Engineer: The starting design is this 64-residue minibinder: QDPNTETYDFEVFVIDSEGEELSSPKRVTVPKDISAGEMYKAMMKKFNAEADKLVKELKKLKAQ

Its target is a DUF3291 domain-containing protein from Actinomadura: MRVRTVAIMRLLRSSWTTGPAADATGPLLVSFTAFTADRALDLPGIARAGLRLRRGWPELEGAVGLWLWTTPRRRTVGSVSVWTDGAALRGFVGWRPHVRIMRDYRGRGRIAADTWTAERLDLPRIWRDARLRMPAADASRGAAREDGREAGREGGREGGREGGREGGREGGREADREGGREGAREGGRC

The two are predicted to dock like this:
């Protein structure tokens, strides 16, 4: 048998963390992110931030589940998350702890992100598809080529701070008490 | 209470540069009852120990 001469890489992955939509069937949206930190000293803080975001996972509407992963020798942390649809993913992107992390790490590393559809919740297949993206998840190559998108997604993983606890489940709170349209409503004039 | 029954579970993978898994993943666990800072240290310690085992096994197969 012939051993390949490629470098061996060591990866640590969290267990699958389920969200409120854990039993969803049918087409699902997979979100992949990777953040490669400029400084290895940032890895502990980024990893801790990700674990704290993970604690709020059960409250994210439309979240099916989540893996966090890291390749420490490459200074990279990342996530693979699964959602019922694009609206659920957008709700996560706007989630305050996610936004805060995105801001905190802007300019401190490189981001790569991608999304795709999975026909069903097939965890081995989803993980393999994510693994195939990890070489392309090198933030300098993938992110630059695709532009802007990863910046909005990356923060939602763990590339951020630890302060995300307080607003982490805005989606499950009064995030939408806007009681409807104000501005133009003027029903009284009719 | 039951801090000794609550753990974070992780899996250690060894992969090539093209993303192929070179061995079956191995499970490692870290207690949840420690601080977040101690959590990262404990996680890395177990990760490195298990990854070292996997790499050693791969080197044995290569040496055949």
């Amino acid at each position: 048998m012939r051993v390949r001469t490629v470098a061996i890489m060591r990866l640590l992955r969290s267990s699958w963390t389920t969200g409120p939509a854990a039993d969803a069937t049918g087409p699902l949206l997979v979100s992949f992110t990777a953040f490669t930190a400029d400084r290895a000293l940032d890895l502990p803080g980024i990893a801790r931030a990700g674990l704290r975001l993970r604690r709020g996972w059960p409250e994210l509407e439309g979240a099916v589940g989540l893996w966090l992963w890291t390749t420490p020798r490459r200074r990279t942390v990342g996530s693979v998350s699964v959602w019922t649809d694009g609206a659920a993913l957008r709700g996560f992107v706007g989630w305050r702890p996610h936004v805060r992390i995105m801001r905190d790490y802007r300019g401190r590393g490189r981001i790569a992100a991608d999304t795709w559809t999975a026909e069903r919740l097939d965890l081995p297949r989803i993980w393999r598809d994510a693994r195939l993206r990890m070489p392309a998840a090198d933030a300098s190559r993938g992110a630059a080529r695709e532009d802007g998108r990863e910046a909005g997604r990356e923060g939602g993983r763990e590339g951020g701070r630890e302060g995300g606890r307080e607003g982490g489940r805005e989606g499950g709170r009064e995030a939408d008490r806007e009681g409807g349209r104000e501005g133009a409503r003027e029903g009284g004039r009719c | 209470q039951d801090p000794n029954t609550e753990t974070y579970d992780f899996e250690v993978f060894v992969i090539d540069s093209e993303g192929e898994e070179l061995s079956s993943p191995k499970r490692v666990t870290v207690p949840k009852d420690i601080s977040a800072g101690e959590m990262y240290k404990a996680m890395m310690k177990k990760f490195n120990a298990e990854a070292d085992k996997l790499v050693k096994e791969l080197k044995k197969l290569k040496a055949q």

How does it sit?

Analyst: Every structure and outcome here is computed, with nothing measured in a lab. The binder's first strand pairs, backbone to backbone, with the target stretch from Ala7 to Ser15. Its helix lays Tyr40, Met43, Met44 and Phe47 over a nonpolar target patch that includes Leu12, Pro44, Ala47 and Pro72. Each step alters the template, meaning the best design so far.

Engineer: Does p.Tyr40Ile with p.Ala51Glu weaken or strengthen the association?

Analyst: It greatly weakens the predicted association. In the helix, Ile40 keeps target Ala47 but loses Pro44. Glu51 leaves target Arg10 for Met9 and a salt bridge with Arg73, while the pose shifts and binder Asp52 loses its bridge to Arg10. Either swap could be responsible.

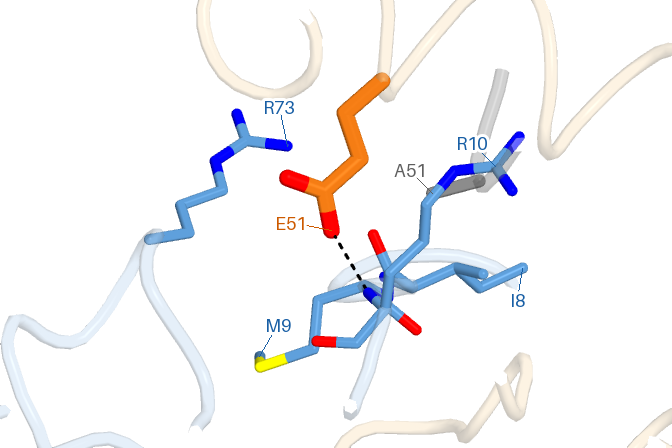
The p.Ala51Glu site, old side chain gray and new orange, with target Met9, Arg10 and Arg73 in blue. Here and below, any dashes link polar atoms that lie close in one sampled model; the text counts only contacts that most of the models share.

Engineer: Is the p.Ala51Tyr version a better binder than the template?

Analyst: No, it's predicted to be far poorer. Ala51 rests against target Arg10, and with tyrosine no reliable pose emerges. This helix position probably lacks room for a ring.

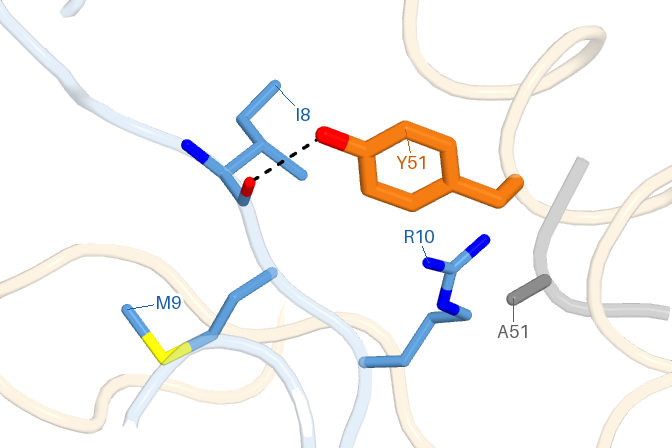
The p.Ala51Tyr swap beside target Ile8, Met9 and Arg10.

Engineer: Briefly, what is the binding consequence of p.Phe10Leu with p.Asn48Pro?

Analyst: A steep predicted decline. On the first strand, Phe10 covers target Leu12, Arg13 and Ser14; leucine keeps only Ser14 as the binder shifts. Neither residue at 48 makes steady contact, though proline may distort the helix.

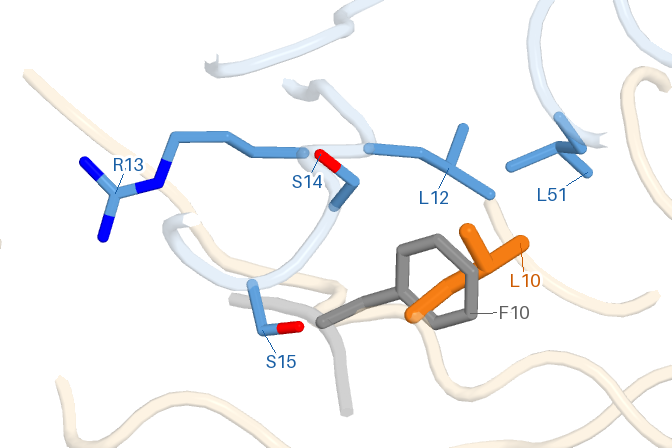
The p.Phe10Leu swap beside target Leu12, Arg13 and Ser14.

Engineer: How would p.Phe10Tyr with p.Phe47Thr change engagement?

Analyst: It sharply weakens modelled engagement. Tyr10 retains only target Leu12, and Thr47 gives up target Leu11 and Pro72. The strand also loses its backbone bond to target Ser15. Both swaps add polarity, which may suit this greasy patch poorly.

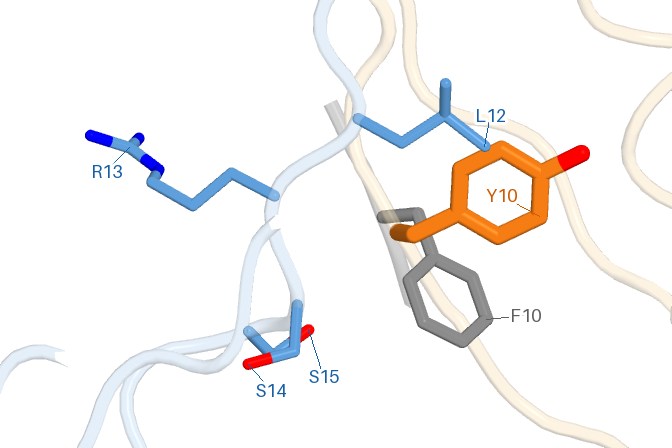
The p.Phe10Tyr swap along target Leu12 to Ser15.

Engineer: Does p.Met43Phe weaken or strengthen the association?

Analyst: It's predicted to weaken it greatly. Either side chain reaches target Leu12 from the helix, though binder Phe13 loses target Trp127. A rigid ring may fit less well than flexible methionine, but the contacts hardly explain so large a drop.

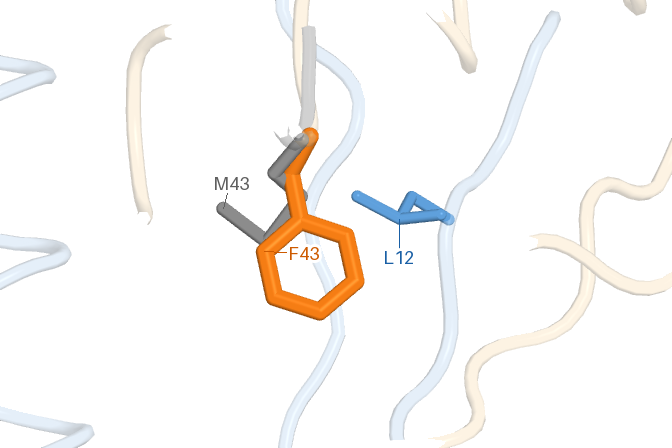
The p.Met43Phe swap beside target Leu12.

Engineer: Does p.Tyr40Gly with p.Met43Glu make a better binder?

Analyst: No, a much poorer one is expected, with no dependable pose. Glycine removes the ring covering target Pro44 and Ala47, and glutamate puts a charge where methionine meets target Leu12. Both plausibly undermine the helix's nonpolar face.

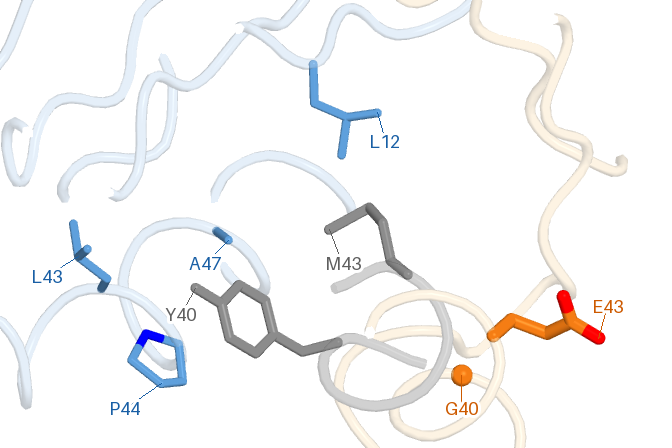
The p.Tyr40Gly and p.Met43Glu swaps overlaid on the earlier pose, with target Leu12, Pro44 and Ala47.

Engineer: Give the consequence of p.Glu18His with p.Gly37Gln.

Analyst: None, by prediction, so the template stays. Loop residue 18 only grazes the target either way. Gly37 brushes target Arg48, whereas Gln37 lies against Pro44. Binder Met39 gains target Arg48 while binder Ile15 loses Arg131, perhaps an even trade.

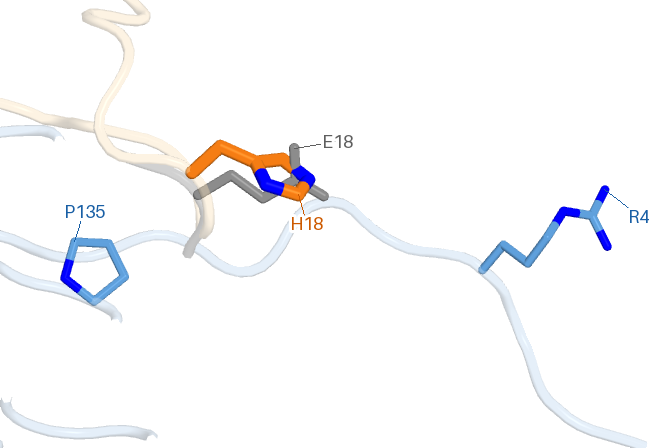
The p.Glu18His swap with target Arg4 and Pro135.

Engineer: How would p.Asp9Leu with p.Tyr40Ile affect engagement?

Analyst: Predicted engagement is far weaker, and the binder has no clear placement. Asp9 bonds to target Ser15 through its backbone, which leucine could also do. Isoleucine again removes the ring over target Pro44 and Ala47, making it a suspect, though neither step isolates it.

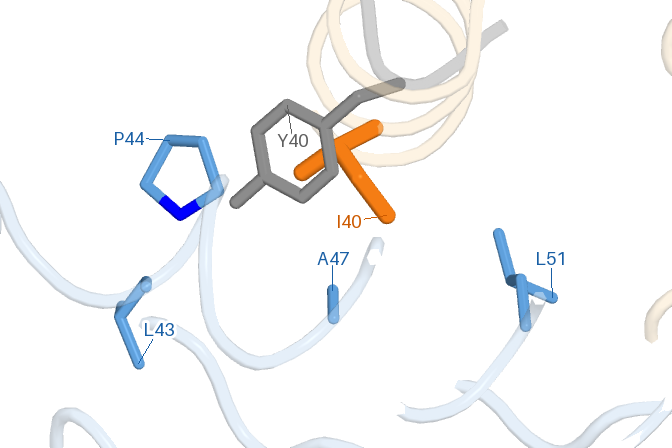
The p.Tyr40Ile swap near target Leu43, Pro44 and Ala47.

Engineer: Does p.Phe10Arg with p.Val12Trp weaken or strengthen the association?

Analyst: It weakens it severely in the prediction. Trp12 meets target Leu12, which valine only skims, but binder Arg10 loses target Arg13 and Ser14, and binder Met43 leaves Leu12. Added charge or bulk on the strand may force the accompanying shift in pose.

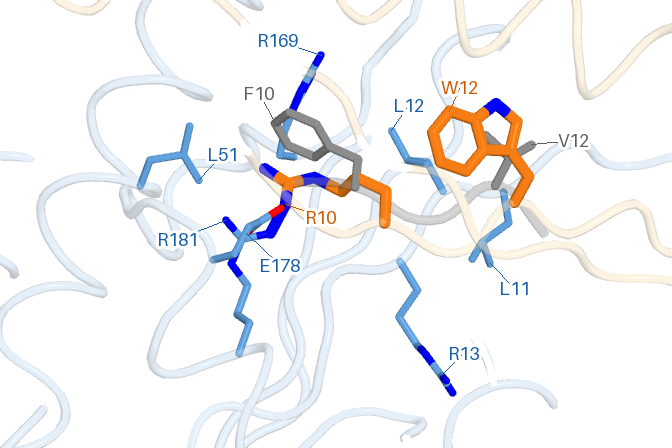
The p.Phe10Arg and p.Val12Trp swaps, old binder overlaid on the new pose, near target Leu11, Leu12 and Arg13.

Engineer: Is the version with p.Glu11Asp and p.Val14Met a better binder?

Analyst: No, it's modelled as poorer. Asp11 preserves the backbone bond and salt bridge to target Arg13, and Met14 keeps target Ile8 while adding Arg10. These strand contacts don't explain the loss.

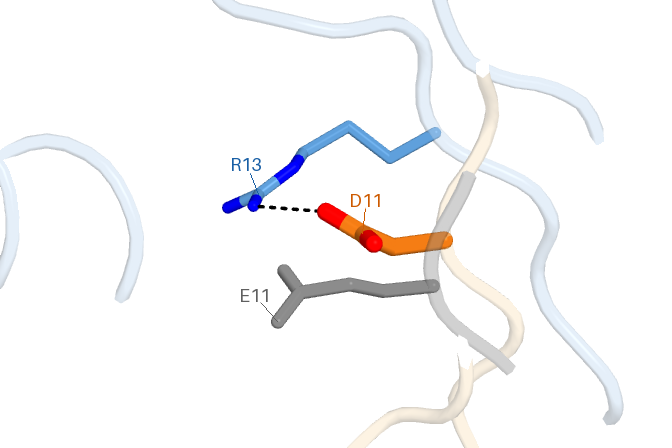
The p.Glu11Asp swap beside target Arg13.

Engineer: Sum up the binding consequence of p.Phe47Leu.

Analyst: Predicted improvement, and this becomes the template. Leucine touches the same target residues: Arg10, Leu11, Leu12 and Pro72. The pose adjusts, bringing binder Phe10 to target Leu51, binder Ala36 to target Pro44, and binder Ile34 into a backbone hydrogen bond with target Arg48. A smaller side chain that stays nonpolar, unlike threonine, may let the helix settle better.

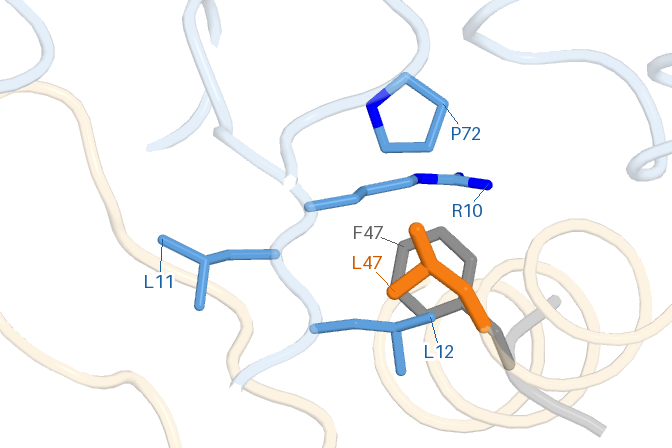
The p.Phe47Leu swap among target Arg10, Leu11, Leu12 and Pro72.

Engineer: How would p.Ile34Ala with p.Leu47His change engagement?

Analyst: It greatly weakens computed engagement, leaving no trustworthy pose. Alanine could still offer the loop's backbone bond to target Arg48, but may support the fold less well. Histidine brings polarity where leucine meets target Leu12 and Pro72. Their effects can't be separated.

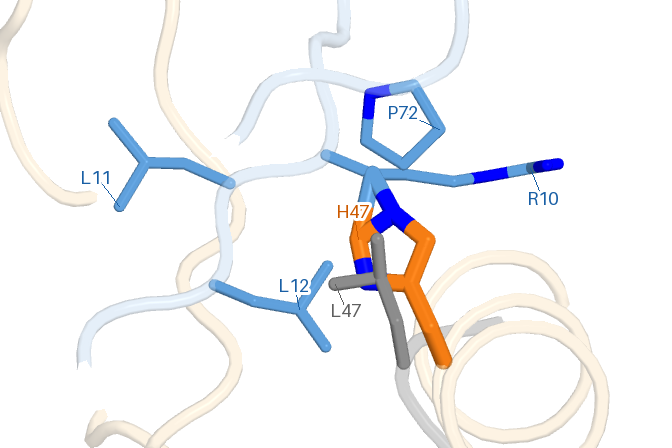
The p.Leu47His swap with target Arg10, Leu11, Leu12 and Pro72.

Engineer: Does p.Glu21Val with p.Tyr40Phe weaken or strengthen the association?

Analyst: It weakens the predicted association. On the template's second strand, Glu21 makes a hydrogen bond to target Trp127 and a salt bridge to Arg131; valine merely leans on Arg131. Phe40 keeps most of tyrosine's packing but loses target Thr70, hydrogen bond included. Either polar loss could matter.

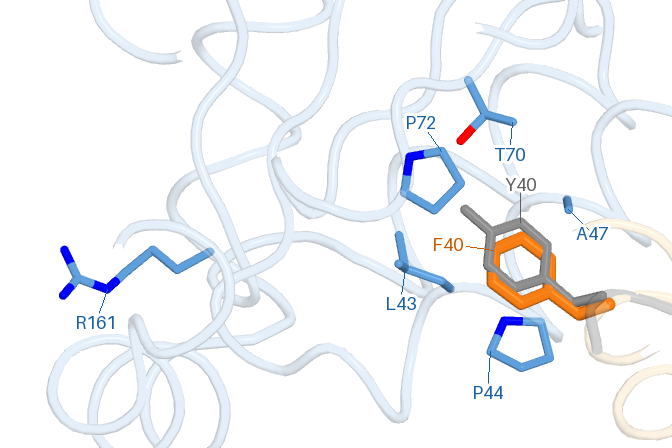
The p.Tyr40Phe swap near target Pro44, Thr70 and Pro72.

Engineer: Does p.Leu22Tyr with p.Val55Tyr give a better binder?

Analyst: No, they're predicted to be on par, and the template stays. Residue 22 loses target Ile8, while residue 55, previously marginal, reaches target Ala7. The shifted binder gains polar bonds, but its Phe10 loses target Arg13, Ser14 and Leu51, so the changes may cancel.

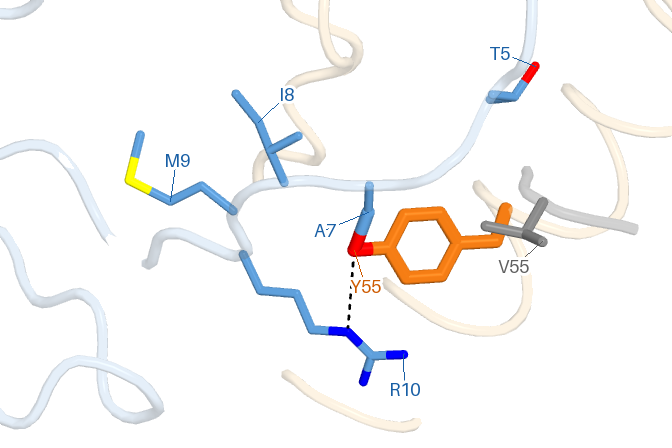
The p.Val55Tyr swap near target Ala7, Ile8 and Arg10.

Engineer: What follows from p.Lys26Ile with p.Tyr40Phe?

Analyst: Improvement, as predicted binding goes, and both swaps enter the template. Lys26 has no steady contact, whereas Ile26 reaches target Leu12 from the second strand. Phe40 holds target Leu43, Pro44 and Ala47 but releases Thr70 and Pro72, and binder Glu6 gains a salt bridge to target Arg55. Extra nonpolar cover on Leu12 is a plausible cause, though neither swap appears alone.

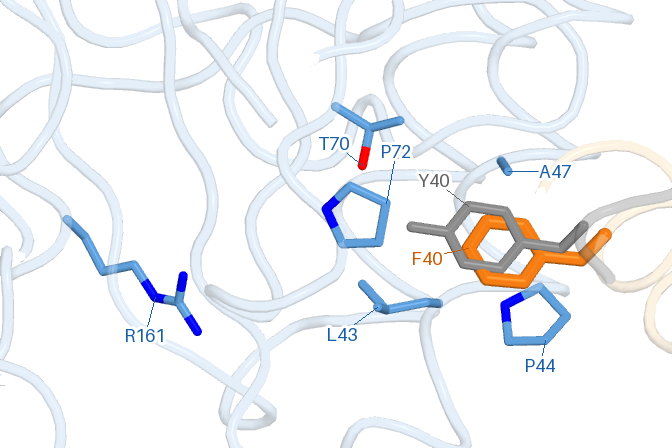
The p.Tyr40Phe swap with target Leu43, Pro44, Ala47 and Thr70.

Engineer: How would p.Glu11Asp with p.Ile15Pro alter engagement?

Analyst: It weakens expected engagement. Asp11 again keeps its bonds to target Arg13. Pro15 touches target Ile8 instead of Met9 and Arg131, and the backbone bond to Met9 goes, probably because proline has no amide hydrogen. Asp11 may also contribute.

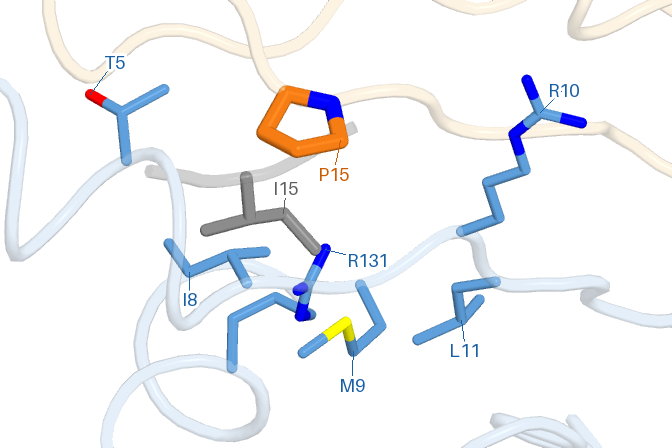
The p.Ile15Pro swap near target Ile8, Met9 and Arg131.

Engineer: Does p.Phe13Pro with p.Phe40Tyr weaken or strengthen the association?

Analyst: It weakens the modelled association. Tyr40 recovers target Thr70 and Pro72. Pro13 still touches target Leu11 and Arg13 and adds Trp127, but loses its backbone bond to Leu11, and binder Ile15 parts from target Met9. Frayed strand pairing is a likely cost.

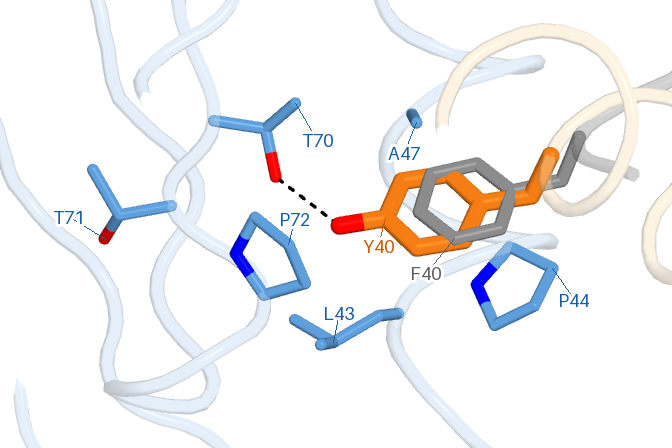
The p.Phe40Tyr swap near target Pro44, Thr70 and Pro72.

Engineer: Is the p.Asn48Thr version a better binder than the template?

Analyst: No, it's predicted to be much poorer. In this template, Asn48 hydrogen-bonds to target Arg10. Threonine makes no lasting contact, and binder Met43 loses target Leu12. The shorter, branched side chain may both miss the arginine and sit poorly in the helix.

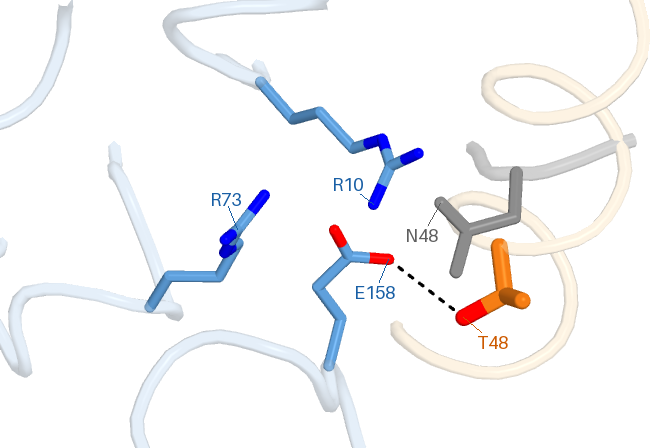
The p.Asn48Thr swap with target Arg10 and Arg73.

Engineer: Which design is best overall?

Analyst: The one carrying p.Lys26Ile, p.Tyr40Phe and p.Phe47Leu, whose modelled interface is confident and far better than the starting one: QDPNTETYDFEVFVIDSEGEELSSPIRVTVPKDISAGEMFKAMMKKLNAEADKLVKELKKLKAQ

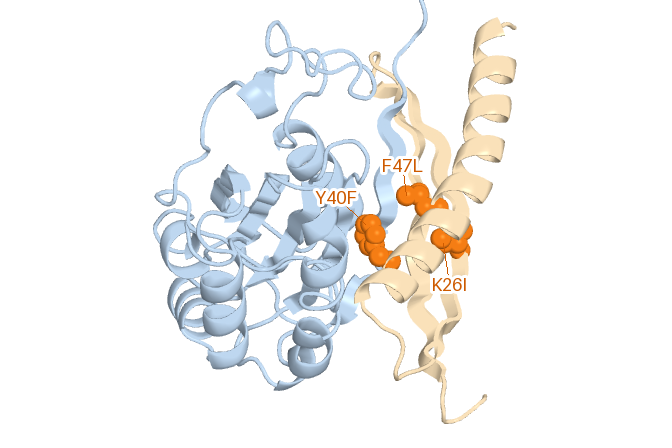
The final complex, target pale blue and binder pale orange, with side chains that differ from the start as orange spheres.

Engineer: What does this target want from a binder?

Analyst: The predictions favor an unbroken backbone pairing of binder residues 9, 11, 13, 15 and 17 with target Ser15 back to Ala7. They favor nonpolar cover for target Leu12 from binder Phe10, Ile26, Met43 and Leu47, with leucine preferred to phenylalanine at 47, and an aromatic ring at 40 over target Pro44 and Ala47.

Around that core, the target's arginines take polar partners: Arg10 pairs with binder Asn48 and Asp52, Arg13 with Glu11, Arg55 with Glu6, and Arg131 with Glu21.

Single swaps argue against rings at binder positions 43 and 51, and against threonine at 48. Paired swaps suggest, less firmly, avoiding proline in the pairing strand, replacements for Phe10, loss of the ring at 40, and polar side chains at 43 or 47.